# Minibinder variants against an RNase III domain-containing protein

The target is an RNase III domain-containing protein from Orbiliaceae, possibly a single domain of it.

Target sequence: MVDQAKIESIIGYHFQSVSLLTEALEAAGRAVTHETEGGMDGNKRLALVGDAILTLIHVDLWYPSEKDREIAQDAIRKDTSNINLQRLAEHLGITEEVLPNPSQKSLGRIPKTTAASTMEALLAAVWLDSDKDFEKVREVARNMGVTKHAA

Starting binder sequence: SDQRRRDEDIVEAILEDMGDADTIEERRKVIAGIDSHGIKDPALLAYAKRKAYRILAEQEAIERAQQ

This is the structural model for those sequences.
């Protein structure tokens, strides 16, 4: 169902678990009409993990720079905004691979909150699939463009 | 109950998509999909529709005021 090879090429990571990748691509509400990996939440639980990881990557790069805290806060705000994550997901072709809910099918596109949660969920899927390999996750985040403003 | 919780989660997803829509026509398309979500609780279904149509009406009023 999901195009594993396409996503792997985009983000530079080879998944061991197809179910983690599939869960990361599921919109909330999809489970109403399909069997899903993430249930009614879709990828939102993974997105919570990915949001924390993305913040960690930013502050990990920032701490040795000895710059003011506001610099890190601004970078996180810029890189993790829903608008920025949506733009990146669309540019990379990731939104084309999202498994939509019925309202999104009716709408004919993936809205920004779902697009943003998908980017975070993919990062979390890599984190879990790689057995929490921080170096690998950081490289994937760089490939996805979500650390552009990091120190 | 499990079913009520599932219906509440569906309502949340619908309203999130309503908030993310960019135009009046897109909001109408989200509303057109509400019945396909399979909400079982008639009170929650009515609530979802009422909230979605309120959002639509508010945006229509904003666009009229800007013309």
């Amino acid at each position: 169902m999901v195009d594993q090879a396409k996503i792997e090429s985009i983000i530079g990571y080879h998944f061991q678990s197809v179910s983690l990748l599939t869960e990361a691509l599921e919109a909330a509400g999809r489970a109403v009409t399909h069997e899903t990996e993430g249930g009614m939440d879709g990828n939102k639980r993974l997105a919570l993990v990915g949001d924390a990881i993305l913040t960690l990557i930013h502050v990990d790069l920032w701490y040795p720079s000895e710059k003011d805290r506001e610099i890190a806060q601004d970078a996180i705000r810029k890189d993790t905004s829903n608008i920025n994550l949506q733009r990146l997901a669309e540019h990379l072709g990731i939104t084309e691979e999202v498994l939509p809910n019925p309202s999104q099918k009716s709408l004919g596109r993936i809205p920004k909150t779902t697009a943003a949660s998908t980017m975070e969920a993919l990062l979390a899927a890599v984190w879990l699939d790689s057995d929490k390999d921080f170096e690998k996750v950081r490289e994937v985040a760089r490939n996805m463009g979500v650390t552009k403003h990091a120190a | 109950s499990d079913q009520r919780r599932r219906d509440e989660d569906i309502v949340e997803a619908i309203l999130e998509d309503m908030g993310d829509a960019d135009t009046i026509e897109e909001r109408r398309k989200v509303i057109a999909g509400i019945d396909s979500h399979g909400i079982k609780d008639p009170a929650l279904l009515a609530y979802a529709k009422r909230k979605a149509y309120r959002i639509l009406a508010e945006q229509e009023a904003i666009e009229r005021a800007q013309q």

All structures and effects on binding described here are computed, and none has been measured in an experiment.

## Trial 1: I10N

The binder's Ile10, in helix 1, rests against the target's Val32 and Met40 and is replaced by asparagine. In this model, I10N appears to leave the binder far better at binding the target, and the variant becomes the running best. Asn10 stays against Met40 but loses Val32. The contacts do not explain the gain, though a polar side chain may suit this spot better than a branched hydrophobic one.

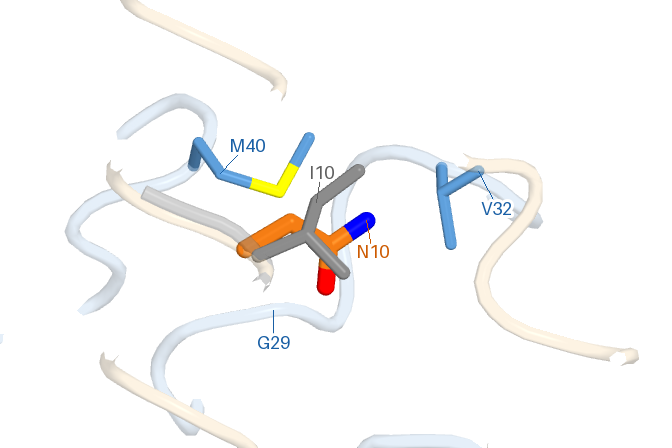
I10N, with the old side chain in gray, the new one in orange and the target's Gly29, Val32 and Met40 in blue. These views use one predicted model apiece and draw its polar contacts as dashes; the discussion ignores those that don't recur across predictions.

## Trial 2: D17N

D17N removes the charge from Asp17 in binder helix 1, which hydrogen bonds to the target's Asn101 and Gln104. Following this mutation, the binder is predicted to bind about as strongly as before, so Asp17 stays. Asn17 keeps both bonds and adds one to target Ser103, while binder Val30 loses its bond to that serine and binder Ala13 leaves target Ala28. Hydrogen bonding seems to matter more here than charge.

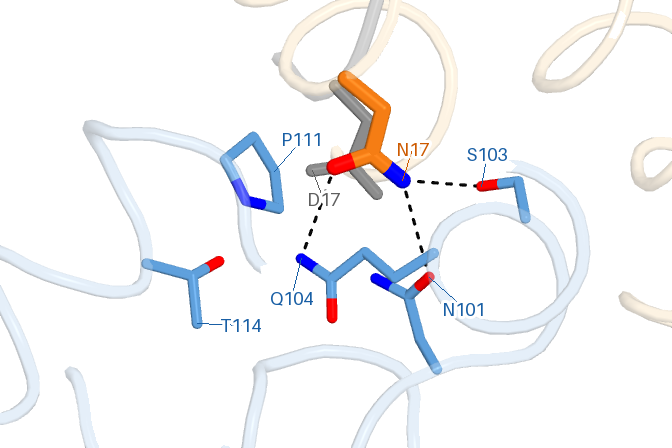
D17N with the target's Asn101, Ser103 and Gln104.

## Trial 3: E26D

E26D shortens Glu26 in binder helix 2, which lies against the target's Leu107 and forms a salt bridge with its Arg109. Predicted target engagement is reduced relative to the running best, and the mutation is dropped. Asp26 keeps both contacts, but binder Asp20 loses its salt bridge to target Lys112. The shorter acid may reach Arg109 only with less favorable geometry.

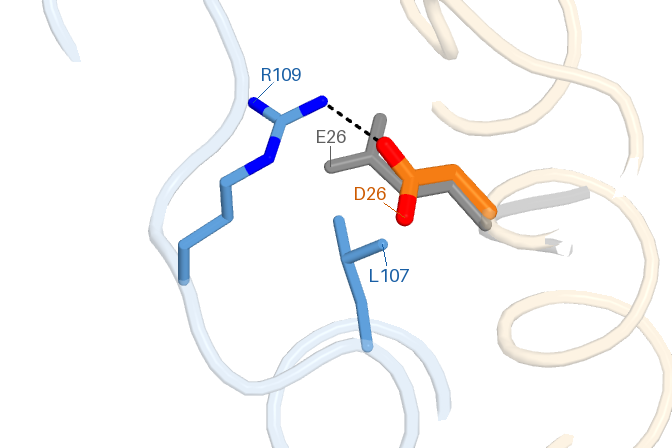
E26D with the target's Leu107 and Arg109.

## Trial 4: I55M

Ile55, in binder helix 3, has no lasting contact with the target and is changed to methionine. In this model, I55M appears to make the binder better at binding, and it joins I10N in the running best. Met55 has no lasting contact either, so the interface offers no explanation. An effect on the packing of the binder's own helices is possible.

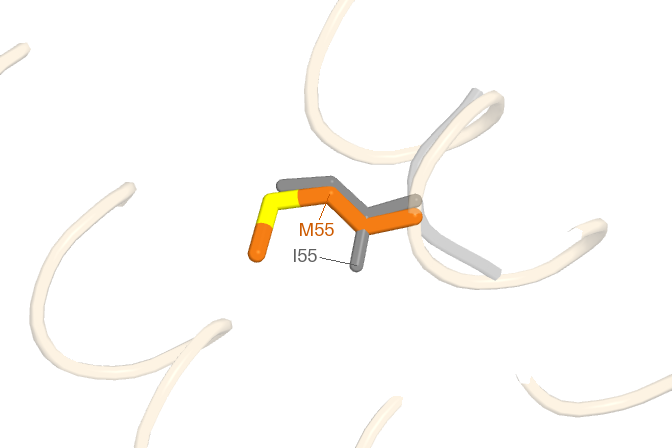
I55M, with no target residue near enough to be drawn.

## Trial 5: N10G

N10G removes the binder's Asn10 side chain, which touches the target's Met40. Following this mutation, the binder is expected to bind more weakly, and Asn10 is retained. Gly10 hardly reaches Met40, and glycine also tends to destabilize helices. Since asparagine outranks both isoleucine and glycine, the position seems to favor a modest polar side chain.

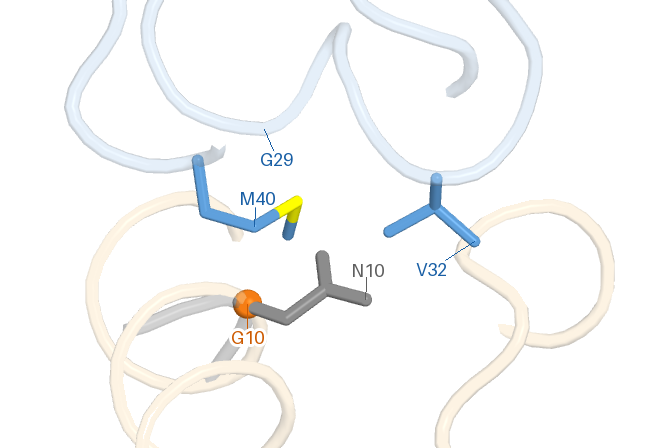
N10G with the target's Gly29, Val32 and Met40.

## Trial 6: D22K

D22K reverses the charge of Asp22, a binder loop residue that forms a salt bridge with the target's Arg109. Computed engagement falls far below that of the running best, and the mutation is discarded. The variant cannot be placed reliably on the target, so its contacts are unknown. Repulsion between the lysine and Arg109 is a likely cause.

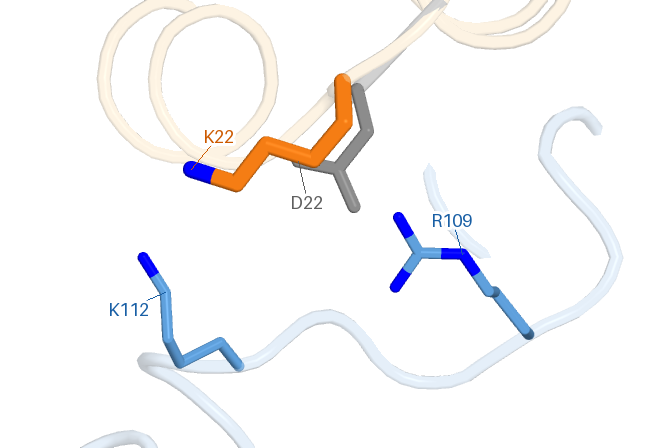
D22K laid onto the earlier design's pose, with the target's Arg109 and Lys112.

## Trial 7: A21L

Ala21, in the same binder loop, only grazes the target's Arg109 and is enlarged to leucine. In this model, A21L appears to leave the binder worse at binding, so Ala21 stays. Leu21 reaches target Leu107, and new contacts appear in helix 1, but binder Asp20 loses its backbone hydrogen bond to Arg109 and its salt bridge to target Lys112. The added bulk may push the loop out of position.

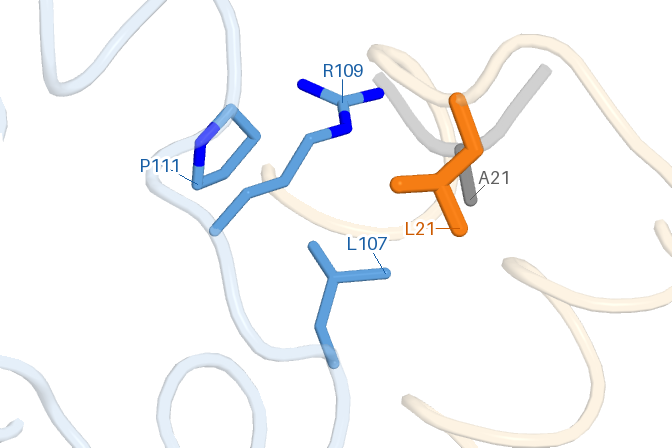
A21L with the target's Leu107, Arg109 and Pro111.

## Trial 8: D17N

The binder's Asp17, still bonded to the target's Asn101 and Gln104, again becomes asparagine, now with I55M present. Following D17N, predicted binding is about as strong as before, and the running best is unchanged. The extra hydrogen bond to target Ser103 returns, while binder Asn10, Ala13 and Asp20 lose some packing. These changes may offset one another.

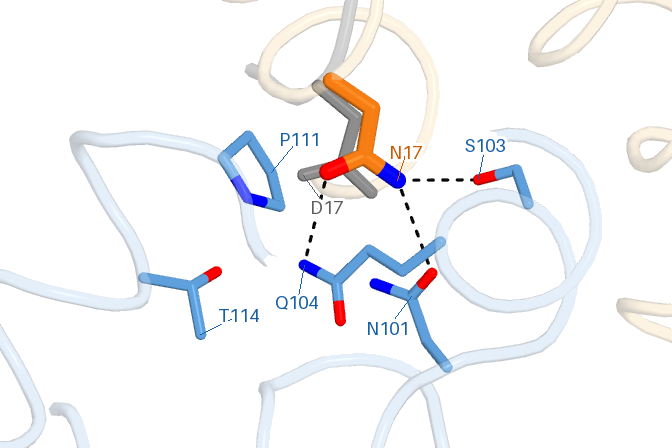
D17N with the target's Asn101, Ser103, Gln104, Pro111 and Thr114.

## Trial 9: G33S

G33S adds a small side chain at Gly33 in binder helix 2, which brushes the target's Pro102, Ser103 and Ser106. Modeled engagement is comparable to the running best, and Gly33 remains. Binder Ser33 and Asp17 both settle against Ser103, but binder Val30 loses its hold on target Ser103 and Leu107, and binder Ser36 leaves Pro102. The serine seems to redistribute contacts without a net benefit.

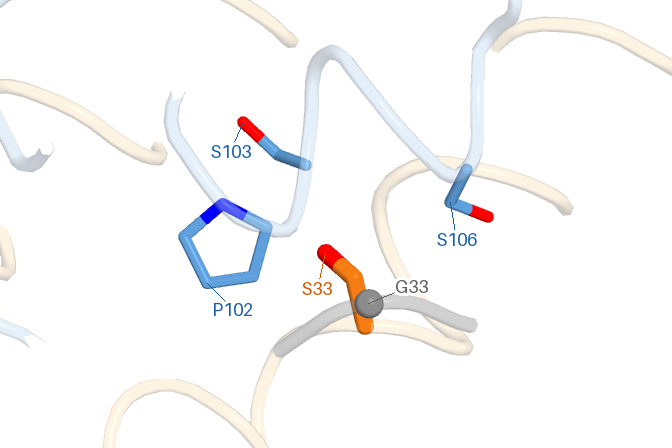
G33S with the target's Pro102, Ser103 and Ser106.

## Trial 10: D22E

D22E lengthens the binder loop acid that pairs with the target's Arg109. In this model, the mutation appears to leave binding no better or worse, and it is not carried forward. Glu22 makes only glancing contact with Arg109, and the salt bridge from binder Asp20 to target Lys112 disappears. Taken with D22K, this suggests that a compatible charge matters more than an exact pairing.

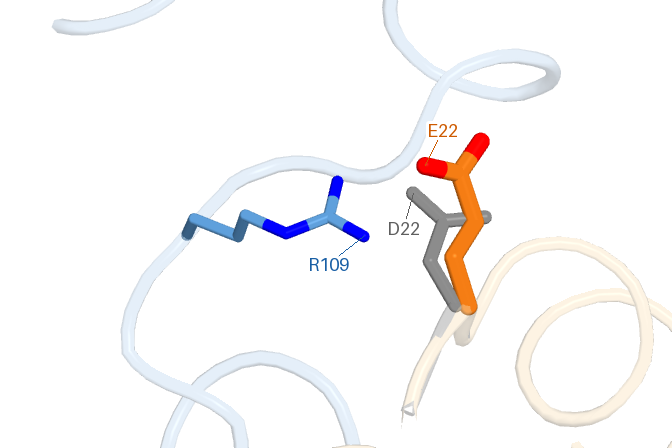
D22E with the target's Arg109.

## Trial 11: D9L

Asp9, in binder helix 1, touches the target's Met40 and sits near its similarly charged Asp41. Following D9L, the binder is predicted to bind more strongly, and the running best now carries D9L, I10N and I55M. Leu9 lies against both target residues. Elsewhere, binder His37 gains a hydrogen bond to the backbone of target Gly29, and binder Arg6 leaves Met40. Leucine probably helps by removing repulsion while offering the methionine a nonpolar surface.

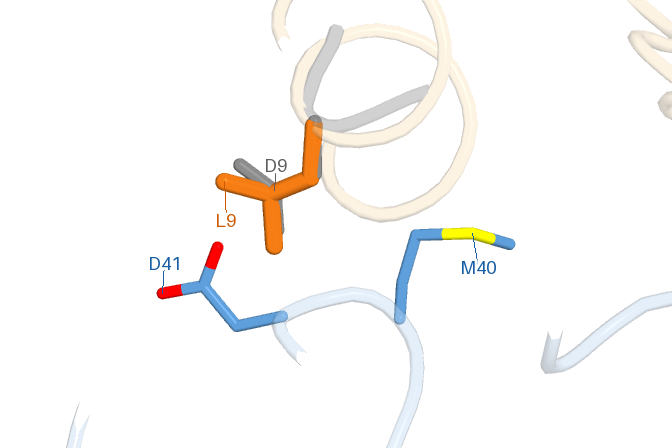
D9L with the target's Met40 and Asp41.

## Trial 12: H37F

H37F replaces His37 in binder helix 2, which nestles against the target's Gly29, Asn101, Pro102 and Ser103 and hydrogen bonds to Gly29 and Ser103. Predicted engagement is on a par with the running best, so His37 stays. Phe37 preserves the packing without the hydrogen bonds, while binder Arg5 and Arg6 replace Asn10 against target Met40. A ring that fills the space may be the main requirement.

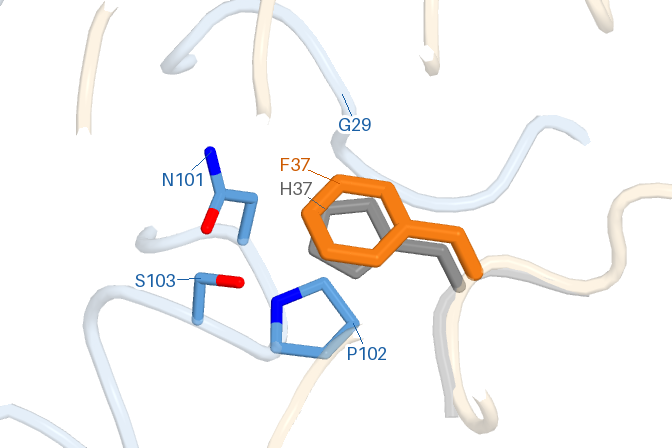
H37F with the target's Gly29, Asn101, Pro102 and Ser103.

## Trial 13: I14G

Ile14, in binder helix 1, scarcely meets the target's Ser103 and is cut back to glycine. In this model, I14G appears to leave the binder far worse at binding, and it is dropped. Gly14 is just as marginal a contact, but among other shifts, binder Ser36 leaves target Pro102 and binder His37 loses contacts with target Gly29 and Ser103. Ile14 plausibly supports the fold that positions helix 2.

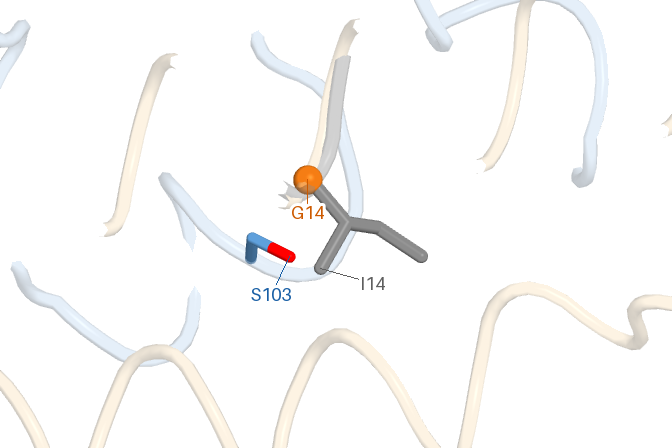
I14G with the target's Ser103.

## Trial 14: A21E

A21E puts an acid at the binder's Ala21, which lightly touches the target's Arg109. Following this mutation, the binder is expected to bind far more weakly, and alanine is kept. No dependable bound arrangement emerges, so contacts cannot explain the result. Since leucine also fares poorly, the loop may need a small residue here, even with a positive charge nearby.

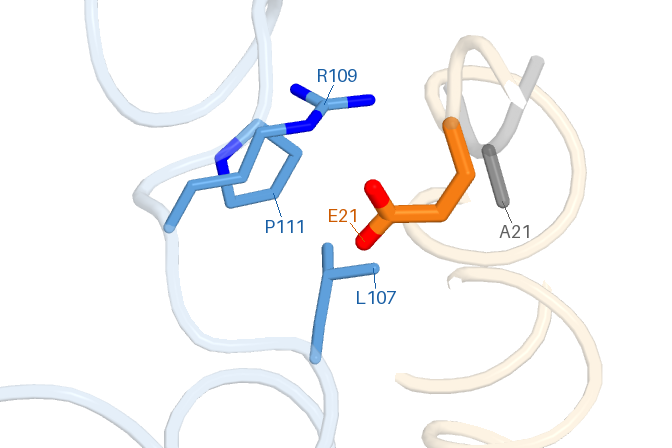
A21E laid onto the earlier design's pose, with the target's Leu107, Arg109 and Pro111.

## Trial 15: D20K

D20K reverses the charge of Asp20 in binder helix 1. This aspartate lies against the target's Pro111 and Lys112, forms a salt bridge with that lysine, and hydrogen bonds to target Thr113 and, through its own backbone, target Arg109. Computed engagement is greatly reduced relative to the running best, which keeps Asp20. The variant's placement is uncertain, but lysine would probably repel Lys112 and could not accept hydrogen bonds as aspartate does.

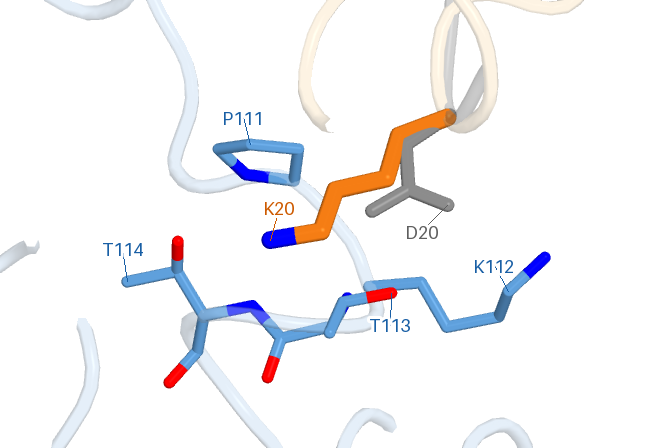
D20K laid onto the earlier design's pose, with the target's Pro111, Lys112, Thr113 and Thr114.

## Trial 16: D20E

D20E lengthens the same binder aspartate, which contacts the target's Arg109 and Pro111 through Thr113. In this model, the binder appears no better or worse at binding, and Asp20 remains. Glu20 keeps the hydrogen bonds, rests against Thr113 and trades the Lys112 salt bridge for a bond to that residue's backbone. Either acid seems able to satisfy this site.

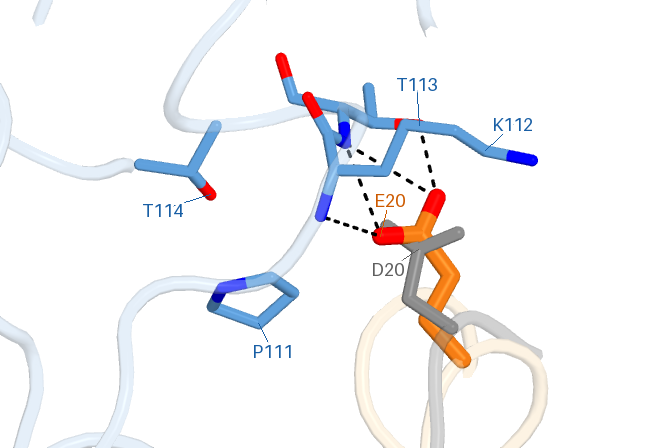
D20E with the target's Pro111, Lys112, Thr113 and Thr114.

## Trial 17: V30N

Val30, in binder helix 2, leans on the target's Leu107 and makes a backbone hydrogen bond to its Ser103. Following V30N, the binder is predicted to bind more weakly, so valine stays. Asn30 keeps the backbone bond but loses Leu107, and binder Asp20 and Asp22 lose polar links to target Arg109 and Lys112. An amide is probably a poor partner for the leucine and may unsettle the neighboring contacts.

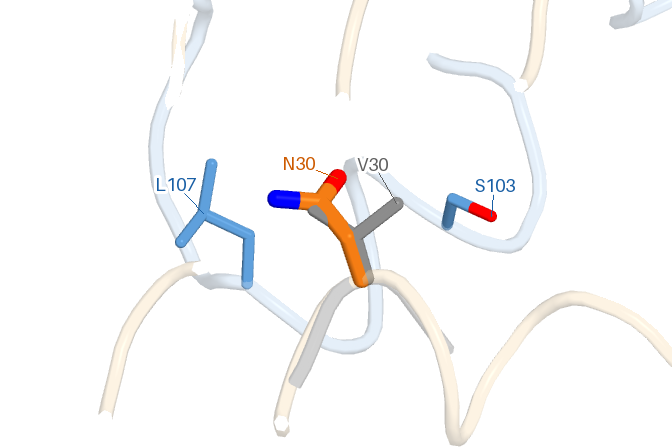
V30N with the target's Ser103 and Leu107.

## The design with D9L, I10N and I55M

The best design overall carries D9L, I10N and I55M. It is predicted to bind far better than the starting design, and its interface is modeled with confidence.

Final binder sequence: SDQRRRDELNVEAILEDMGDADTIEERRKVIAGIDSHGIKDPALLAYAKRKAYRMLAEQEAIERAQQ

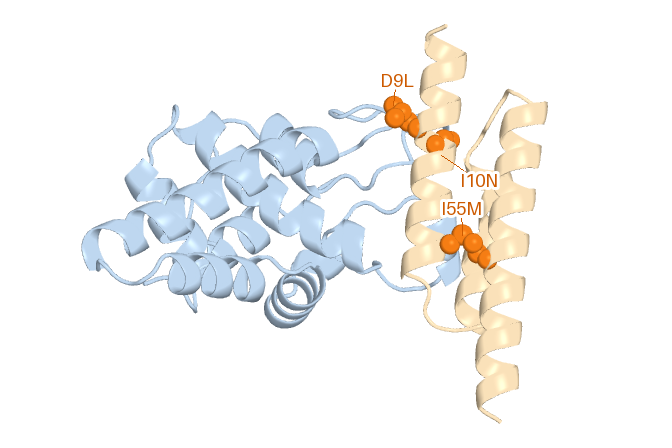
The whole final complex, with the target in pale blue, the binder in pale orange and the side chains changed by D9L, I10N and I55M as orange spheres.

## What this target wants from a binder

Binder helices 1 and 2 and the loop between them carry the modeled interface. Near the target's Met40 and Asp41, the predictions favor leucine over aspartate at binder position 9, and asparagine over isoleucine or glycine at 10.

The target's Lys44, Arg109 and Lys112 are met by acids at binder positions 16, 20, 22 and 26. Either acid serves at 20 and 22, whereas lysine at either is strongly disfavored. Position 26 does better with the longer glutamate, and 16 is untested.

Along the target's Asn101 to Leu107 stretch, the predictions favor a hydrogen-bonding aspartate or asparagine at binder position 17, nonpolar valine at 30, and a histidine or phenylalanine ring at 37. Position 33 accepts glycine or serine.

Binder residues with little or no target contact also matter. The predictions favor methionine over isoleucine at 55, and they argue against enlarging Ala21 or stripping the side chain from Ile14.